The two chains are given first, since every residue below is numbered along one of them.

Target, a peptidase inhibitor family I36 protein from Streptomyces (possibly one domain of it): MIFRRTVYAAVGGLIAAGTLTATAPTASAATGCEATTKSWTCSVSWGSSKGDFTGSGSSTHAKGWVKDDDDDGDCVQIVITWYGSGGKKDTDYSPQACPQGNKDTFDKMPGDSPYWSPSAVKIAIQKV

Starting binder, a minibinder of 80 residues: QSALELFLQSEPFRRLYEAFKDDDRKEDLERFMTSEARKAVIGDEGGAPPFPGDMPILARMTEEQDAAFDAFYEALKAQQ

This is the structural model for those sequences.
């Protein structure tokens, strides 16, 4: 395979997400998540998250935290979608972080026993 | 036409390709899509490496990219 190690980044938001982290974003162009093969960072006006991808194959972990950054009475949650061979798909939900300032940690793996080897992952931040 | 060629011309494949055509991840996604299609349709196991190594990590997609990706994966599942 000639592929360089490649990281998907959010369209239209990747460069802005980096800028947003540096410039204290409240913007209408809410940036979402960006990620590498090793880690992710999510930052929007109402929530934030950071974490690491560790392990390999069926022992892959997404370990991180999610934080409520807004006092509007809603909670903040990370959604992790794992994709594997044969059309395997598993959706994991972090704890719901609330109230404002509260941070919750999580450790998620693809599958539900048996765990399986992912071929792609999607990271999203949502208000609940 | 071979089964693989038919799948590469299918609506779910073309939809996802179109959704990423102006995306800077386009080339890597095309390789991923082709590798997954070959695995699902003809059993070619020369697929993408294990995560978290070289696998694409899909962070922040447009609504259409997100929907197209999910539709593509459902189409892969239907081949199994």

Every structure and outcome here is computed; nothing has been measured, so whether any of these designs binds in reality is unknown.

The site on the target is built largely from strand edges. One stretch runs through Cys33, Glu34 and Ala35, another through Tyr83 to Lys89, and a third through Ser119 to Lys122, with Phe53 offering an aromatic face nearby. The surface mixes small and greasy patches with basic lysines. The starting binder meets it with three elements. Helix 3 rests Phe32 on the target's Ser119 and Ala120. A long loop, roughly residues 49 to 61, lays Phe51, Met55, Ile57, Leu58, Ala59 and Met61 along the strands. Helix 4 brings Phe69 and Tyr73 against the target's Tyr83, while Asp66 and Asp70 pair with its lysines. In each trial the substitutions are made on the parent, the best design so far, and judged against it.

Trial 1 makes two substitutions in the binder's loop, proline 49 to tyrosine and arginine 60 to histidine. Pro49 has no lasting contact with the target, and Arg60 only grazes the target's Ala30 and Cys33. Together they are predicted to bind more weakly, and the parent stays. The model finds no reliable placement for either new side chain, so the contacts give no reason, and the loss cannot be assigned to one substitution.

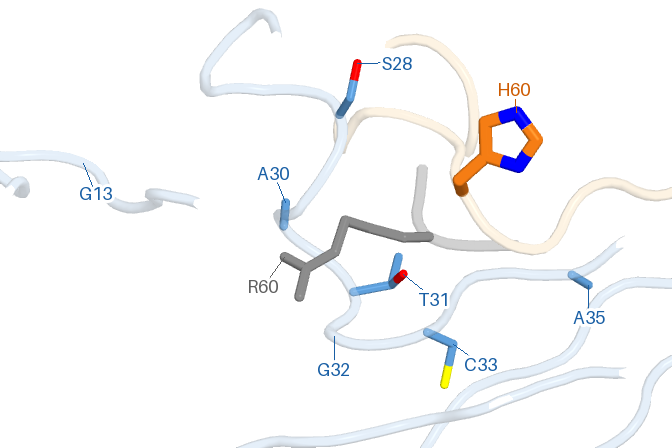
Arginine 60 to histidine, with the old side chain in gray, the new one in orange and the target's residues, including Ser28, Ala30 and Cys33, in blue. Only one of the repeated predictions is pictured each time, with dashes for its possible hydrogen bonds; the text follows the consensus of the predictions, so the two can differ.

Trial 2 tests phenylalanine 51 to tryptophan. In the parent, this loop residue packs against the target's Phe53, Thr60, Pro118 and Val121, and its backbone hydrogen-bonds with the backbones of Gly57 and Pro118. Predicted binding is essentially unchanged, and the parent is kept. The binder shifts, and Trp51 holds no steady contact. Binder Met55 now reaches the target's Pro118, and the backbone of binder Pro56 bonds with that of Val121, which may offset what Phe51 gave up.

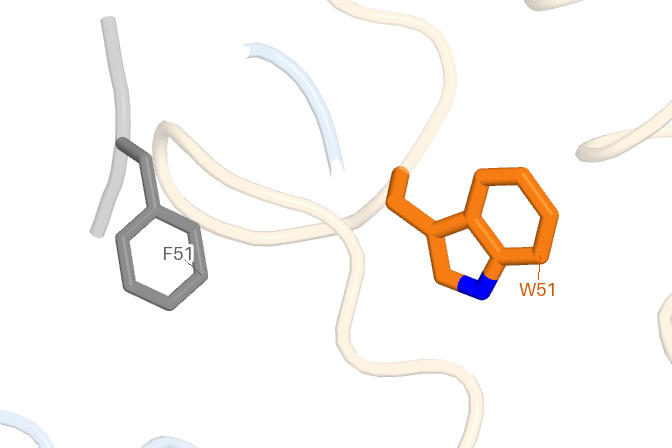
Phenylalanine 51 to tryptophan, where no target residue lies close enough to be drawn.

Trial 3 pairs arginine 25 to glutamate, on helix 3, with phenylalanine 69 to valine, on helix 4. Arg25 has no steady partner on the target; Phe69 packs on the target's Tyr83. The pair brings a large predicted loss, and neither substitution is carried forward. No dependable pose emerges for the new residues. Losing an aromatic ring opposite Tyr83 is a plausible cause, but a reversed charge at position 25 arrives with it, so this trial alone cannot separate them.

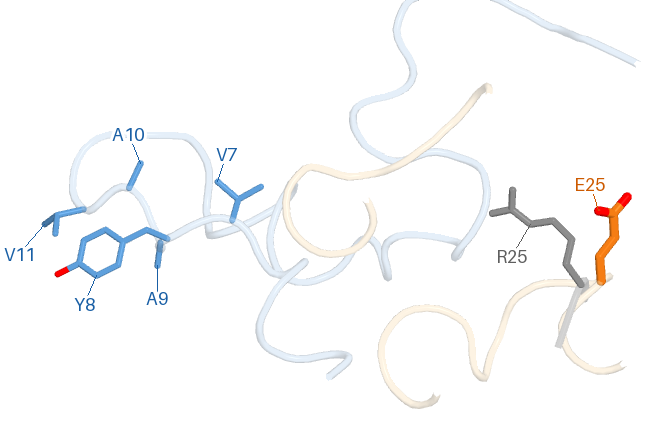
Arginine 25 to glutamate, drawn with the target's Val7, Tyr8, Ala9, Ala10 and Val11.

Trial 4 changes proline 50 to asparagine. This loop residue lightly brushes the target's Gly57, Ser117 and Pro118. The prediction barely moves, and the parent remains in place. The binder settles into a somewhat different pose in which Asn50 has no lasting contact. With so little resting on Pro50 to begin with, there may be little to lose.

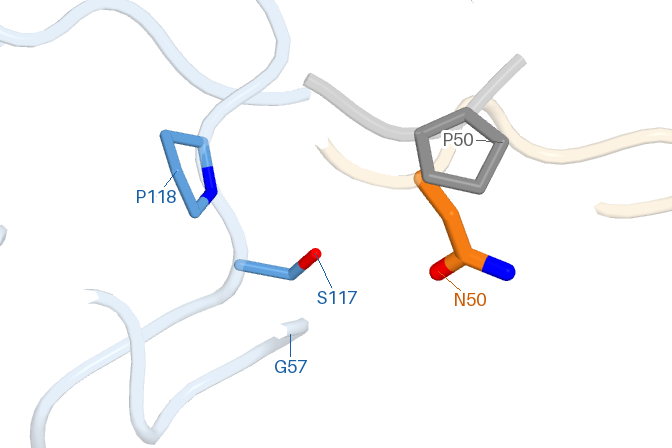
Proline 50 to asparagine, beside the target's Gly57, Ser117 and Pro118.

Trial 5 puts a large aromatic where the loop had a small acid: aspartate 54 to tyrosine. Asp54 makes no steady contact with the target. Predicted binding comes out level with the parent, which is retained. Tyr54 just reaches the target's Ser119. As the pose shifts, binder Phe51 gains Ser119 and Ala120, while binder Met55 leaves Ser119 and Ile57 leaves Ala35 and Thr36. The gains and losses seem to cancel.

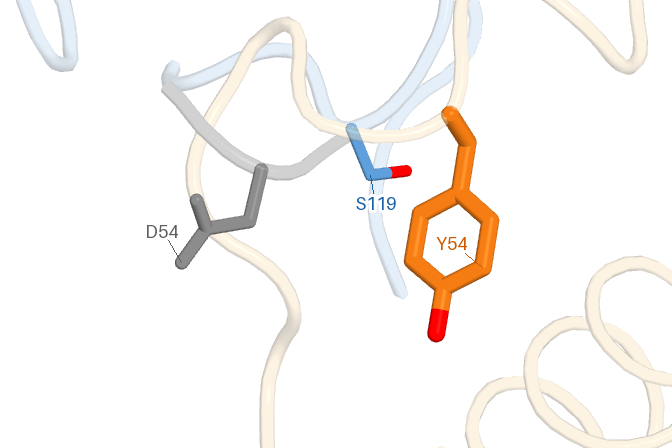
Aspartate 54 to tyrosine, near the target's Ser119.

Trial 6 enlarges a small loop residue, alanine 59 to phenylalanine. Ala59 nestles against the target's Cys33, Glu34 and Ala35. The outcome is no clear change, and the substitution is not kept. Phe59 abandons that strand and only skims the target's Met1, Arg5 and Val7, probably because a bulky ring does not fit where alanine did. Contacts from binder Ile57 to Thr36 and from Met61 to Lys122 also go, while Met55 gains Pro118 and the backbone of Pro56 bonds with that of Val121.

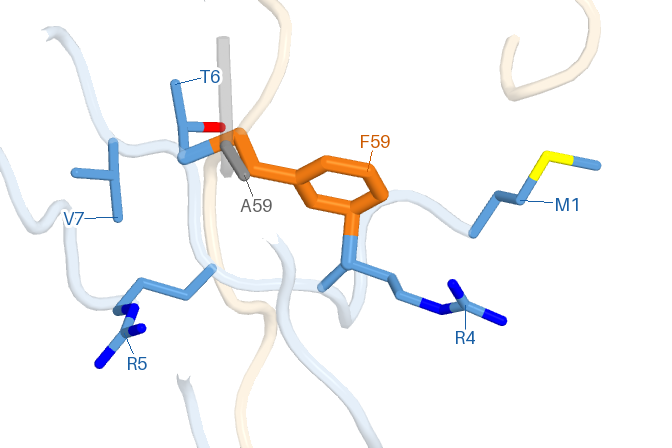
Alanine 59 to phenylalanine, with target residues Met1, Arg4, Arg5, Thr6 and Val7.

Trial 7 replaces proline 56 with serine. Pro56 sits mid-loop, lightly touching the target's Ser119, Ala120 and Val121. The variant is predicted to bind more weakly, so proline stays. The model does not place Ser56 with any confidence. Serine is smaller and more polar, which may suit the nonpolar side of this strand less well, though the contacts themselves cannot confirm it.

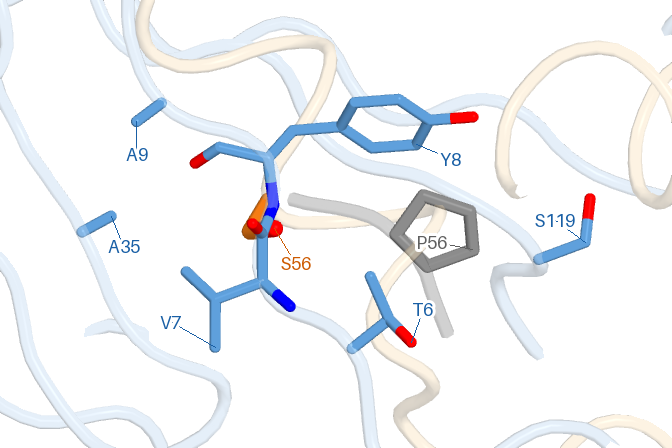
Proline 56 to serine, with target residues including Ala35 and Ser119.

Trial 8 turns to helix 3, with aspartate 28 to methionine. Asp28 has no steady contact with the target. Predicted binding is stronger, and Met28 is carried into the new parent. Yet Met28 makes no steady contact either. What differs is the loop: binder Met55 now packs on the target's Phe53 and Pro118, and Pro56 on Ala120, while Phe51 gives up Phe53, Thr60 and Pro118. Why a change at position 28 should favor this arrangement is not evident from the contacts.

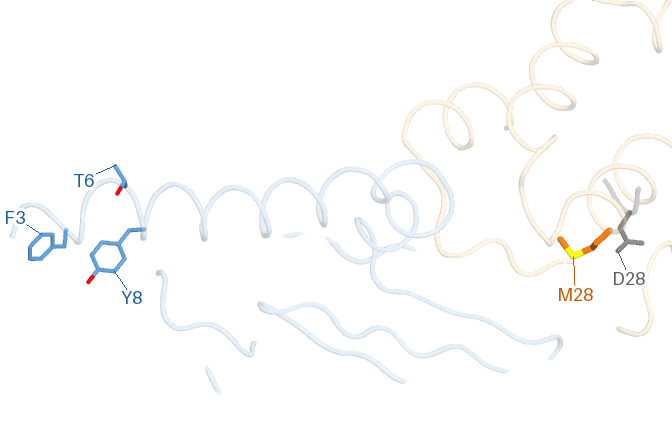
Aspartate 28 to methionine, with the target's Phe3, Thr6 and Tyr8.

Trial 9 makes phenylalanine 69 to valine by itself, in the parent that carries Met28. Phe69 still packs on the target's Tyr83. A large predicted loss follows, and phenylalanine is retained. Val69 has no trustworthy pose. Here the substitution stands alone, so the loss belongs to it; the likely reason is that valine is smaller and lacks the aromatic ring that Phe69 sets against Tyr83.

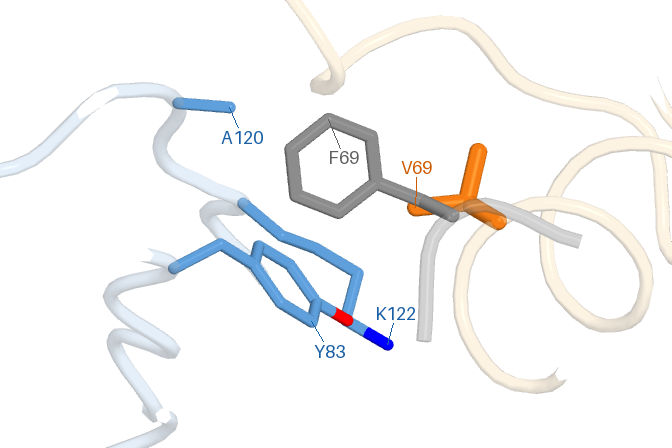
Phenylalanine 69 to valine, beside the target's Tyr83, Ala120 and Lys122.

Trial 10 substitutes isoleucine 57 to phenylalanine. In this parent, Ile57 is a hub of the loop, packed among the target's Ala35, Thr37, Lys38, Phe53 and Val121. The larger residue is predicted to bind more weakly, and isoleucine remains. Phe57 keeps Thr37, Phe53 and Val121 and adds Thr36, but loses Ala35 and Lys38. Binder Met55 also drops Phe53, Pro118 and Ala120, although Phe51 regains Pro118. The ring is probably too big to fit without disturbing its neighbors.

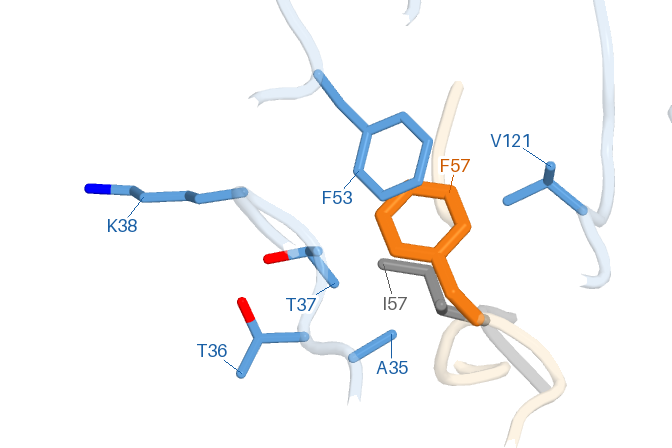
Isoleucine 57 to phenylalanine, among the target's Ala35, Thr36, Thr37, Lys38, Phe53 and Val121.

Trial 11 combines isoleucine 57 to serine with arginine 60 to asparagine. Ile57 has the packing just described. Arg60 packs on the target's Ser28, forms a salt bridge with Glu34, and hydrogen-bonds through its own backbone to Thr31. The predicted loss is large, and both substitutions are dropped. Neither new residue is placed reliably. Serine removes greasy bulk and asparagine removes a positive charge; either could contribute, and the trial does not divide the blame.

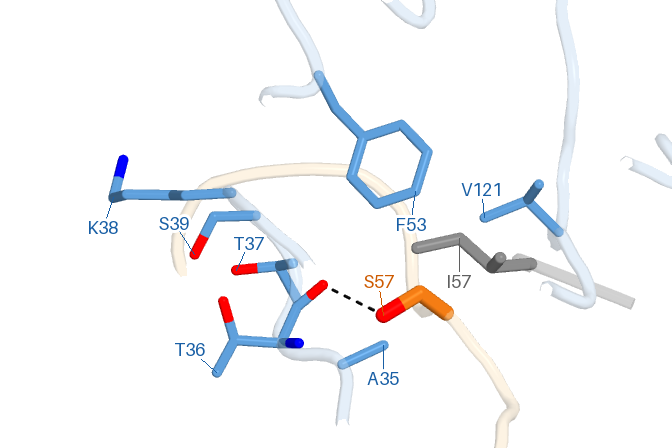
Isoleucine 57 to serine, with the target's Ala35, Thr37, Lys38, Phe53 and Val121 among the residues drawn.

Trial 12 trims leucine 58 to valine. Leu58 packs on the target's Lys122, and its backbone hydrogen-bonds with the backbones of Val121 and Ile123. Predicted binding is weaker, and leucine is kept. Val58 only lightly touches those three residues. Elsewhere, binder Ile57 loses Lys38, and the Tyr73 side chain loses its hydrogen bonds to the backbones of Gly87 and Lys88. The shorter side chain may simply fill this spot less well.

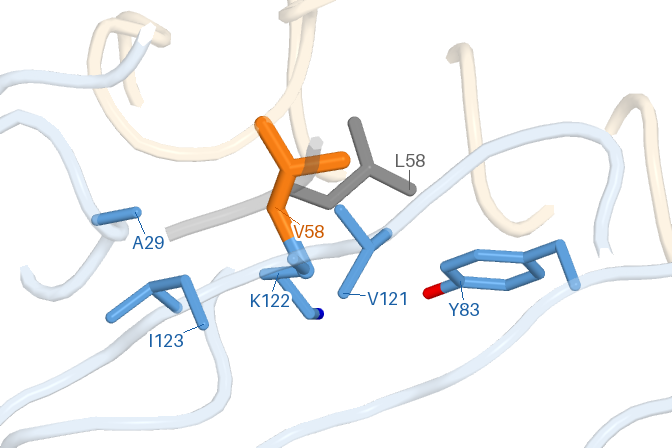
Leucine 58 to valine, near the target's Val121, Lys122 and Ile123.

Trial 13 changes phenylalanine 32 to tyrosine on helix 3. Phe32 packs on the target's Ser119 and Ala120. The result is a large predicted gain, and Tyr32 joins Met28 in the new parent. Tyr32 packs on the same two residues. Around it, binder Glu36 gains a hydrogen bond to Ser85, Phe69 packs on Lys122, and the Gln80 side chain bonds to the backbone of Gly87, while Tyr73 loses its bond to that backbone. Tyrosine keeps the ring and adds a polar group, which may suit a surface containing serine, though the model shows no hydrogen bond from Tyr32 itself.

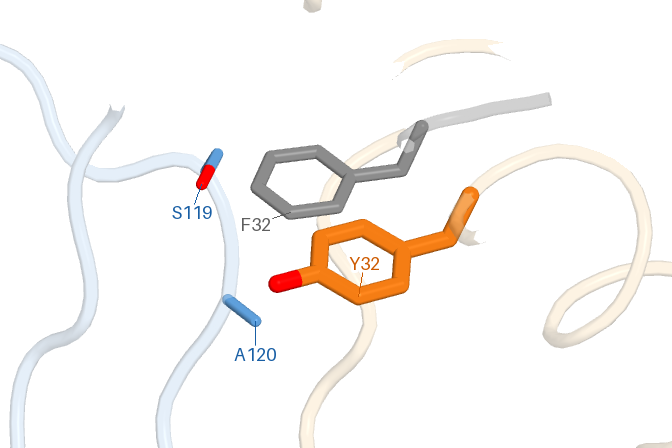
Phenylalanine 32 to tyrosine, against the target's Ser119 and Ala120.

Trial 14 reverses a charge one helical turn further on, glutamate 36 to lysine. Glu36 hydrogen-bonds to the target's Ser85. The variant is predicted to bind more weakly, and glutamate stays. Lys36 merely grazes Ser119. Binder Ala59 loses Ala35, and Gln80 loses both Gly86 and Gly87, while the backbone of Arg60 gains a hydrogen bond to Thr31. A positive charge is likely less welcome on a target face that already carries several lysines.

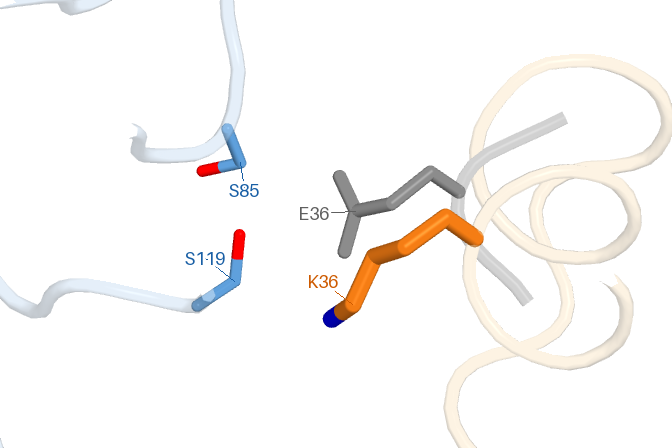
Glutamate 36 to lysine, near the target's Ser85 and Ser119.

Trial 15 alters two loop residues, proline 56 to glutamate and methionine 61 to phenylalanine. Pro56 packs on the target's Ala120 and shares a backbone hydrogen bond with Val121; Met61 packs on Lys122. Together they cause a large predicted loss, and the parent is unchanged. The model offers no reliable position for either newcomer. A charged side chain in place of proline beside Ala120 is a reasonable suspect, but the change at Met61 cannot be cleared.

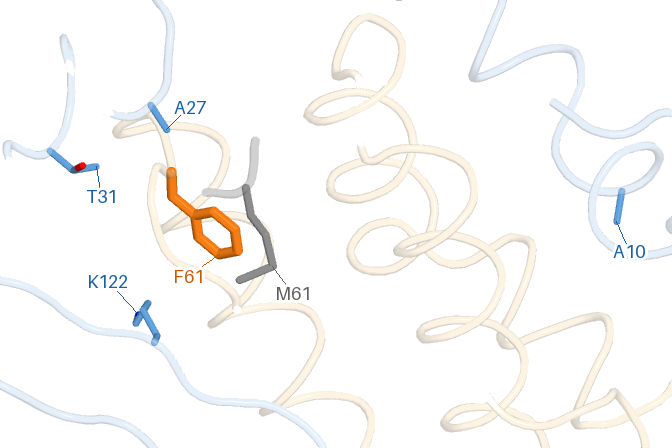
Methionine 61 to phenylalanine, with the target's Ala10, Ala27, Thr31 and Lys122.

Trial 16 makes two conservative substitutions, lysine 39 to arginine on helix 3 and isoleucine 57 to methionine in the loop. Lys39 hydrogen-bonds to the target's Ser85; Ile57 packs on Ala35, Thr37, Phe53 and Val121. Predicted binding is weaker, and neither is adopted. Arg39 keeps the hydrogen bond and also packs on Ser85. Met57 holds Thr37, Phe53 and Val121 and adds Lys38, but loses Ala35. The poorer fit of the longer, unbranched side chain may matter, though the two effects are not separated.

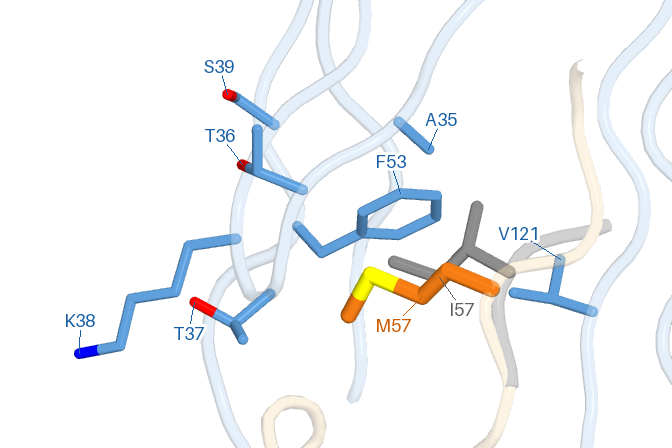
Isoleucine 57 to methionine, among target residues including Ala35, Thr37, Lys38, Phe53 and Val121.

Trial 17 joins arginine 60 to glycine, in the loop, with tyrosine 73 to phenylalanine, on helix 4. Arg60 forms a salt bridge with the target's Glu34. Tyr73 packs on Tyr83, Gly87 and Lys89, and its side chain hydrogen-bonds to the backbones of Gly84 and Lys88. The pair is predicted to bind more tightly, and both substitutions enter the parent. Gly60 only brushes Ser28 and Cys33; Phe73 keeps all the packing but not the hydrogen bonds. Binder Ala59 also loses Ala35, and Phe69 loses Lys122. The contacts listed shrink, so they do not explain the gain, nor can it be credited to either substitution.

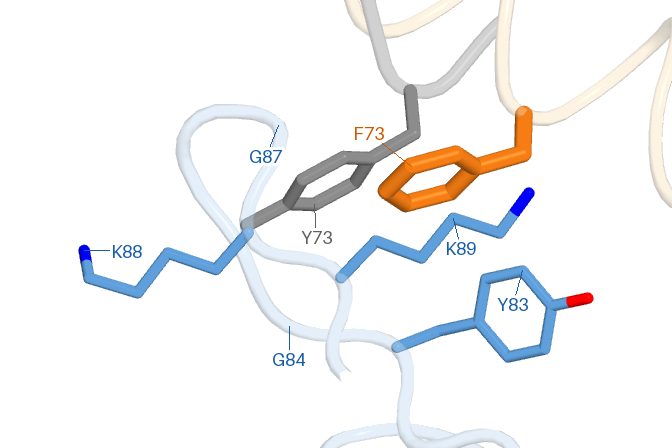
Tyrosine 73 to phenylalanine, with the target's Tyr83, Gly84, Gly87, Lys88 and Lys89.

The best design overall is therefore the one from trial 17, carrying Met28, Tyr32, Gly60 and Phe73. Its predicted advantage over the starting binder is large.

Final binder: QSALELFLQSEPFRRLYEAFKDDDRKEMLERYMTSEARKAVIGDEGGAPPFPGDMPILAGMTEEQDAAFDAFFEALKAQQ

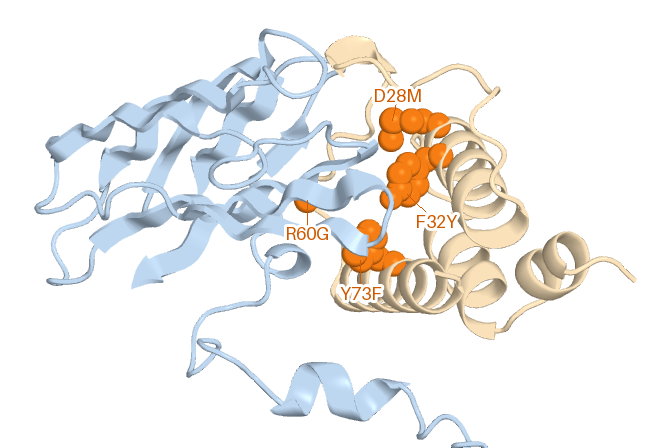
The whole final complex, with the target in pale blue, the binder in pale orange and the side chains that differ from the start as orange spheres.

What the predictions favor at this target is a greasy loop held between two helices. In the loop, position 57 wants isoleucine: phenylalanine alone is predicted to be weaker, and serine and methionine also do worse, though each came with a second change. Position 58 wants leucine rather than the shorter valine. Position 56 favors proline, with serine weaker and glutamate, in company, much weaker. In the final model Met55 packs widely, from Phe53 to Val121 of the target, but it was never varied. Positions 50, 51, 54 and 59 tolerate the single changes tried.

On helix 4, position 69 needs an aromatic ring against the target's Tyr83; valine there is the clearest thing to avoid. Position 73 also holds a ring, and phenylalanine serves at least in combination with Gly60. Asp66 and Asp70, untested, place acids by the target's Lys122, a sensible match of charge. On helix 3, tyrosine at 32 is strongly preferred to phenylalanine, and glutamate at 36 to lysine, although the hydrogen bond from Glu36 to Ser85 is not among the final model's main contacts. Methionine at 28 helps without touching the target steadily. Arginine 60 appears dispensable when Phe73 is present, despite its salt bridge. That is a useful caution: here, counting contacts does not always foretell the predicted outcome.